Scientist: What is the target, and where does the binder sit?

Colleague: It is a BrnT family toxin from Bradymonadales, possibly just one domain. The binder, a nanobody, sits against a strand and its neighbouring loops, on a surface mixing acidic and hydrophobic side chains.

Scientist: Here are the sequences, each numbered sequentially, without an antibody numbering scheme.

Target: MDTGYIWDERKYLMVQEKHGVTFAEVVDVMESEVSMYFEDPQGNPGRDMCVGPTKEGRMLQVIISDEDLPLYRIVTAFPASKEWQDEFKH

Starting nanobody: QVQLQESGGGLVQAGGSLRLSCAASGTISSIFRMGWYRQAPGKEREFVATITSSLRPSYADSVKGRFTISRDNAKNTVYLQMNSLKPEDTAVYYCAVRLSEGPLNLYWGQGTQVTVSS

Colleague: All structures and binding effects here are computed, and would need confirming by experiment. Mutations are always in the nanobody, and each step is compared with the working design, the best so far.

Scientist: What does p.Asn105Tyr do in CDR3?

Colleague: It is expected to enhance affinity, so it enters the working design. Both side chains only graze target Tyr72, so the contacts don't explain the gain.

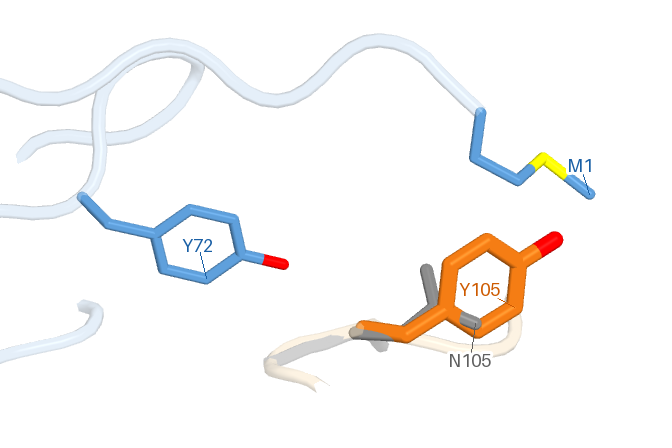
The p.Asn105Tyr mutation near target Met1 and Tyr72, with the old side chain gray, the new one orange and target residues blue. Dashes in these pictures mark polar contacts in a single prediction; the description keeps to bonds found in a majority of the models.

Scientist: And p.Pro57Ala, in CDR2?

Colleague: Predicted binding is about the same, and proline stays. Either residue merely brushes target Pro45, which suggests little depends on this side chain.

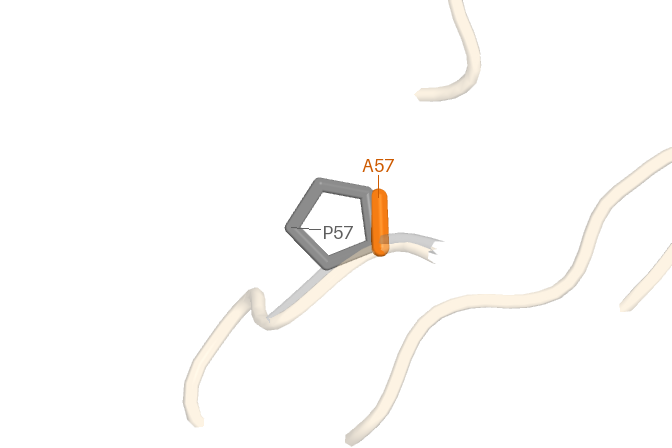
The p.Pro57Ala mutation, with no target residue close enough to draw.

Scientist: What about p.Gly102His+p.Pro103Leu in CDR3?

Colleague: That is a large predicted loss, and the pair is dropped. Gly102 makes a backbone hydrogen bond with target Ser35, while Pro103 rests against target Glu31 and Glu33. The mutant has no reliable placement. Glycine and proline may shape this turn, but their roles aren't separated here.

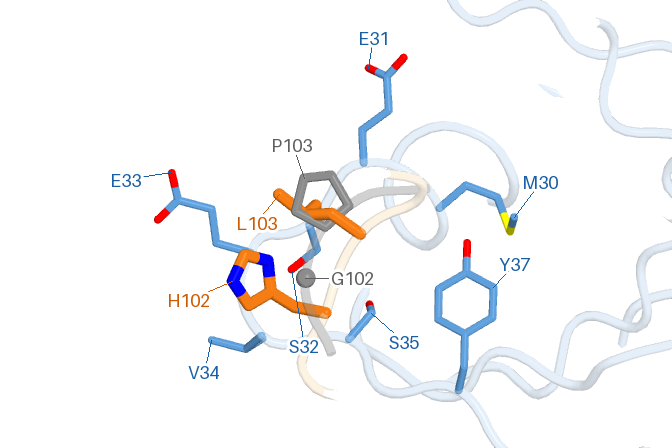
The p.Gly102His+p.Pro103Leu mutations beside target Glu31, Glu33 and Ser35.

Scientist: How does p.Leu99Gly fare?

Colleague: It is predicted to weaken binding, so leucine stays. Neither residue does more than skim target Tyr37, but the nanobody's Arg98 loses its packing there, and Leu106 its packing with target Tyr72. Glycine may loosen CDR3.

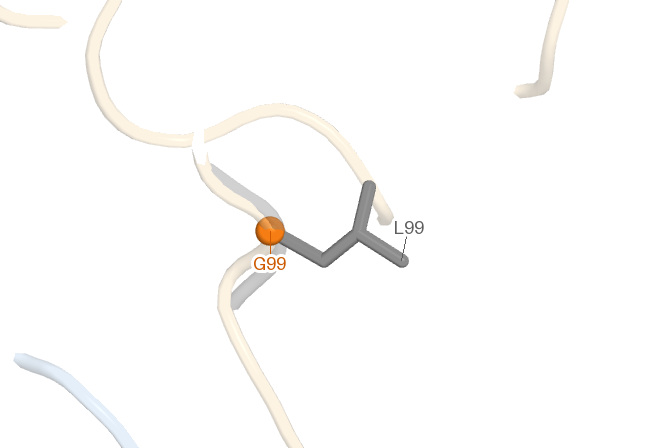
The p.Leu99Gly mutation, with no target residue within drawing range.

Scientist: And p.Gly102Ala+p.Leu106Lys?

Colleague: The pair is expected to reduce affinity sharply and is set aside. Gly102's bond to target Ser35 and Leu106's packing against target Leu69 and Tyr72 give way to an uncertain pose. Crowding the turn or putting charge on a hydrophobic patch could each be responsible.

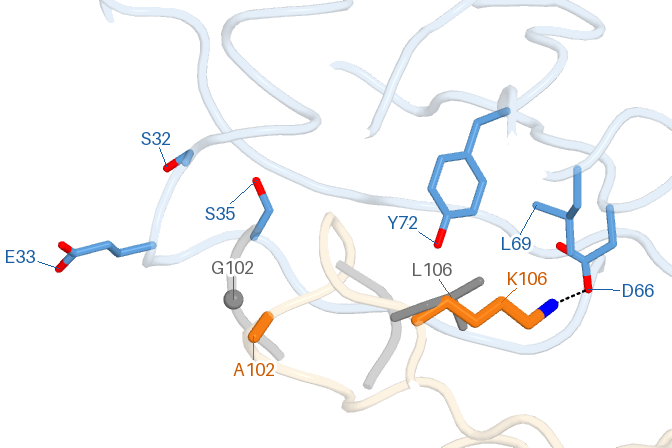
The p.Gly102Ala+p.Leu106Lys mutations near target Ser35, Leu69 and Tyr72.

Scientist: What happens with p.Leu104Tyr?

Colleague: Expected affinity hardly changes, so leucine remains. Leu104 nestles among target Tyr5, Met30, Tyr37, Ile64 and Tyr72. Tyrosine keeps the main-chain hydrogen bonds to target Met30 and Tyr37, loses the Tyr5 contact and bonds to the backbone of target Asp66. The pocket seems to accept a ring without rewarding it.

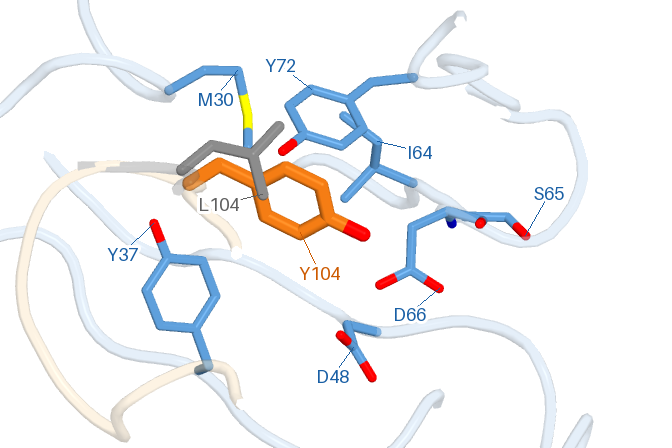
The p.Leu104Tyr mutation among target Met30, Tyr37, Ile64, Asp66 and Tyr72.

Scientist: What about p.Ser58Asn+p.Tyr105Asn?

Colleague: This version is predicted to bind more weakly and isn't kept. In CDR2, Asn58 preserves serine's contacts with target Pro45 and Glu67 and adds Gly46. Asn105 only grazes the target. Undoing the earlier tyrosine gain is a plausible cause, though Asn58 may contribute.

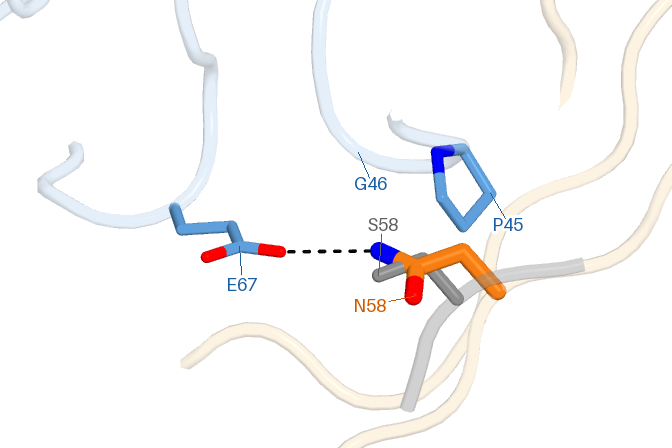
The p.Ser58Asn mutation beside target Pro45, Gly46 and Glu67.

Scientist: And p.Leu99Arg+p.Ser100Arg?

Colleague: Predicted binding holds level, and neither is adopted. Position 99 stays peripheral. Arg100 retains serine's backbone pairing with target Tyr37, adds a hydrogen bond to that backbone and leans on target Met36. Neither arginine forms a salt bridge, perhaps explaining why the added charge brings no net benefit.

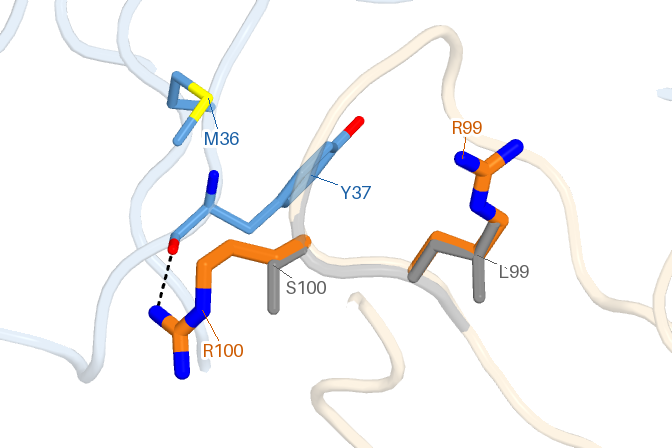
The p.Leu99Arg+p.Ser100Arg mutations near target Met36 and Tyr37.

Scientist: What does p.Glu101Arg+p.Leu106Phe do?

Colleague: It is predicted to strengthen binding, and both join the working design. Glu101 hardly meets the target, whereas Arg101 hydrogen-bonds to the backbone of target Val34 and lies against Val34 and Met36. Phe106 keeps target Leu69 and trades side-chain packing on Tyr72 for Asp66. The nanobody's Tyr105 also engages target Tyr5. Reversing a negative charge may suit this acidic surface, but the credit can't be divided.

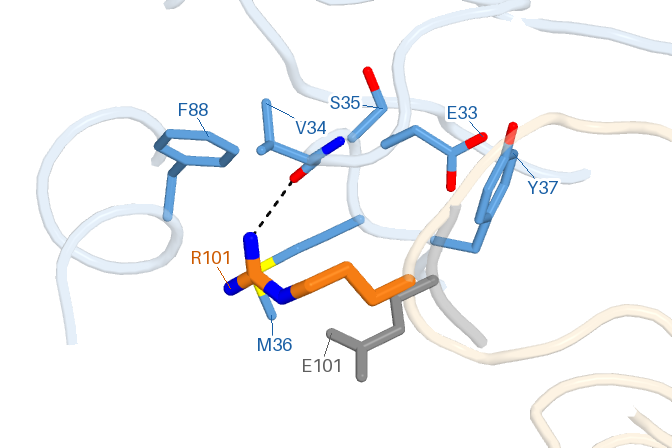
The p.Glu101Arg mutation beside target Glu33, Val34 and Met36.

Scientist: How about p.Thr52Ser+p.Arg98Lys?

Colleague: By the model, this version is less likely to bind, so it is dropped. Ser52, in CDR2, keeps threonine's hydrogen bond to target Glu39. Lys98 keeps the salt bridges to target Asp48 and Asp66 but loses arginine's packing against target Tyr37. The nanobody's Arg33 and Arg56 also lose backbone bonds to target Pro45 and Gly43, respectively. Neither mutation can be singled out.

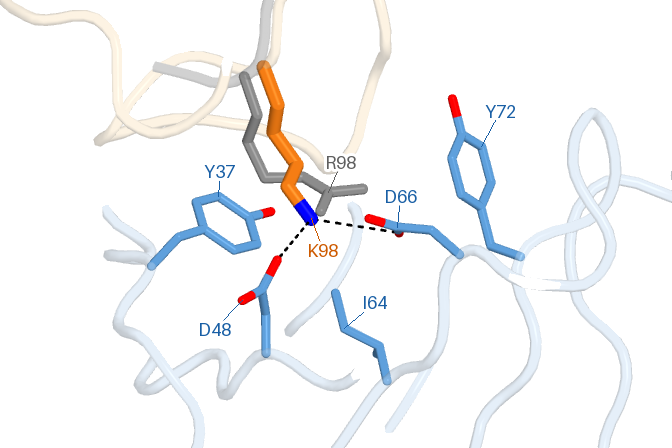
The p.Arg98Lys mutation near target Tyr37, Asp48 and Asp66.

Scientist: And p.Phe32Tyr+p.Tyr105His?

Colleague: That gives a predicted loss and isn't carried forward. In CDR1, Tyr32 gains hydrogen bonds to target Glu39 and Asp48 but gives up phenylalanine's packing with target Tyr37 and Phe38. Tyr105 by now contacts target Thr3, Tyr5, Glu31 and Tyr72, while histidine only brushes Tyr72. The new bonds apparently don't cover those losses.

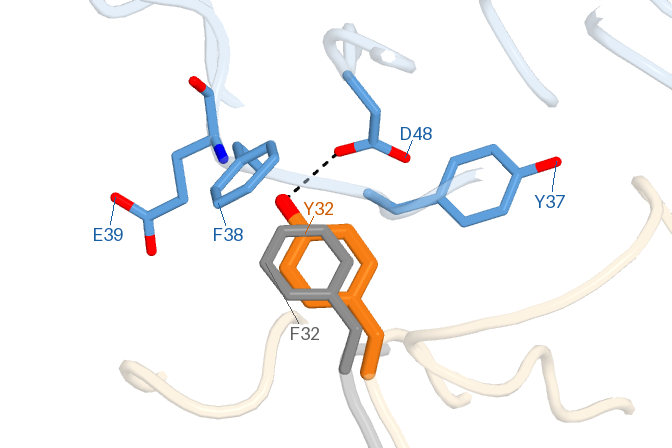
The p.Phe32Tyr mutation beside target Tyr37, Phe38, Glu39 and Asp48.

Scientist: What about p.Arg101Gly?

Colleague: It is expected to reduce affinity, so arginine stays. The hydrogen bond to target Val34 and the packing with Val34 and Met36 disappear. As a lone mutation, it suggests that Arg101 itself contributes.

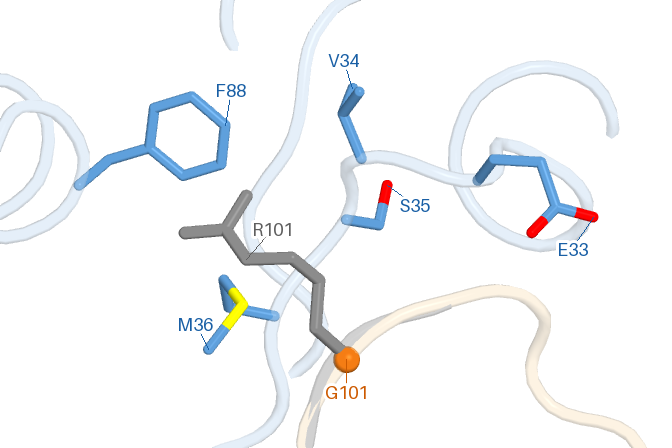
The p.Arg101Gly mutation near target Val34 and Met36.

Scientist: And p.Ser54Glu+p.Pro103Ile?

Colleague: Together they are predicted to weaken binding, and neither is kept. Ser54, in CDR2, hydrogen-bonds to target Glu39, whereas glutamate only sits against it, bringing like charges together. Ile103 keeps proline's contacts with target Glu31 and Glu33, but the nanobody's Tyr105 loses its bonds to target Tyr5 and Glu31. Either change could matter.

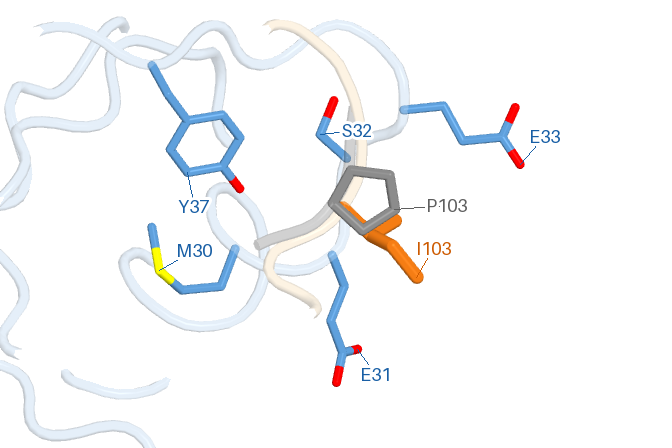
The p.Pro103Ile mutation beside target Glu31 and Glu33.

Scientist: What does p.Arg98Ser do?

Colleague: The predicted loss is large, so arginine remains. Serine forfeits the salt bridges to target Asp48 and Asp66 and the packing with target Tyr37. The nanobody's Arg33 picks up a bridge to Asp66, but that apparently can't replace a long cation between the aspartates.

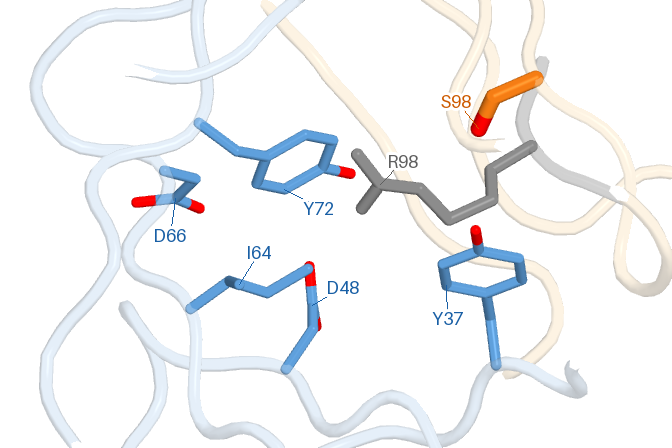
The p.Arg98Ser mutation near target Tyr37, Asp48 and Asp66.

Scientist: And p.Phe32Tyr+p.Arg98Ser?

Colleague: This design is predicted to bind much more weakly and is dropped. Tyr32 keeps phenylalanine's packing this time and adds hydrogen bonds to target Phe38, Glu39 and Asp48, but Ser98 makes no lasting contact. Given the previous step, the missing arginine probably dominates.

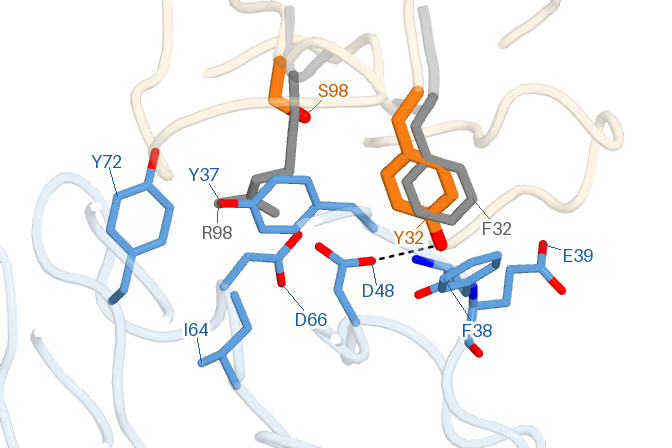
The p.Phe32Tyr+p.Arg98Ser mutations among target Phe38, Glu39, Asp48 and Asp66.

Scientist: What about p.Thr52Ser+p.Leu104Val?

Colleague: That is a predicted gain, and both enter the working design. Ser52 still bonds to target Glu39. Val104 keeps the main-chain bonds and the packing with target Met30 and Tyr72, but no longer packs against target Tyr5, Tyr37 or Ile64. In the nanobody framework, Phe47 now meets target Glu67 and Trp108 meets target Met1. Smaller side chains may let the nanobody settle differently, though neither mutation is isolated.

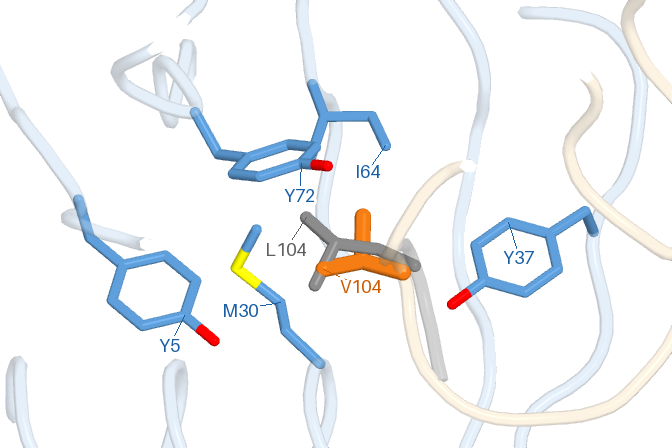
The p.Leu104Val mutation among target Tyr5, Met30, Tyr37, Ile64 and Tyr72.

Scientist: And p.Phe32Met+p.Arg98Lys?

Colleague: Expected affinity is essentially unchanged, so the working design stands. Met32 covers the same target residues as phenylalanine. Lys98 holds the salt bridges to target Asp48 and Asp66 and, this time, the packing with target Tyr37. Both swaps seem to preserve the chemistry that matters.

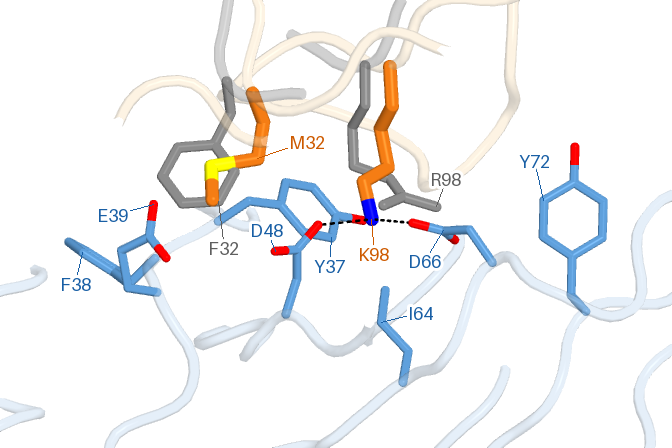
The p.Phe32Met+p.Arg98Lys mutations near target Tyr37, Phe38, Asp48 and Asp66.

Scientist: How does p.Ser54Arg+p.Val104Ile fare?

Colleague: It is expected to reduce affinity and isn't adopted. Arg54 loses serine's hydrogen bonds to target Glu39 and forms no salt bridge, despite its opposite charge. Ile104 restores packing with target Tyr37 and Ile64, while the nanobody's Trp108 loses target Met1. The lost Glu39 bonds may matter, but the effects are entangled.

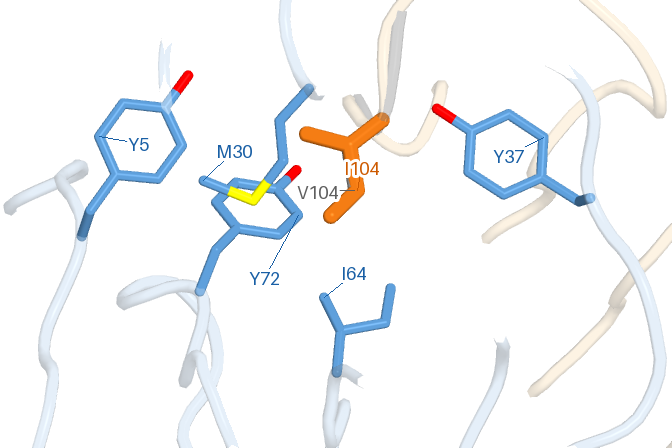
The p.Val104Ile mutation among target Met30, Tyr37, Ile64 and Tyr72.

Scientist: Which design is best overall?

Colleague: The one carrying p.Thr52Ser+p.Glu101Arg+p.Leu104Val+p.Asn105Tyr+p.Leu106Phe. It is predicted to bind far more tightly than the starting nanobody, with a confidently modelled interface.

Its sequence: QVQLQESGGGLVQAGGSLRLSCAASGTISSIFRMGWYRQAPGKEREFVATISSSLRPSYADSVKGRFTISRDNAKNTVYLQMNSLKPEDTAVYYCAVRLSRGPVYFYWGQGTQVTVSS

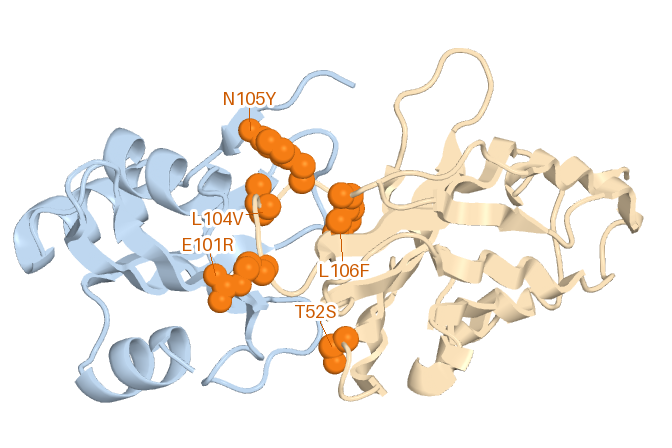
The final complex, with the target pale blue, the nanobody pale orange and side chains that differ from the start as orange spheres.

Scientist: So what does this target want from a binder?

Colleague: The predictions favor a long, positive side chain at nanobody position 98, bridging target Asp48 and Asp66, with Arg33 also pairing with Asp48. They favor a hydrophobic residue at 32, and small hydroxyl-bearing residues at 52 and 54 for target Glu39.

CDR3 carries much of the remaining interface through backbone bonds to target Met30, Ser35 and Tyr37. The favored loop has arginine at 101, a Gly102 and Pro103 turn, tyrosine at 105 and a hydrophobic residue at 106 against target Leu69. Valine suffices at 104, where extra bulk shows no predicted benefit.

The predictions argue against serine at 98 and glycine at 99 or 101. Replacing Gly102 or putting charge at 54 or 106 also looks unfavorable, though that evidence comes only from paired mutations.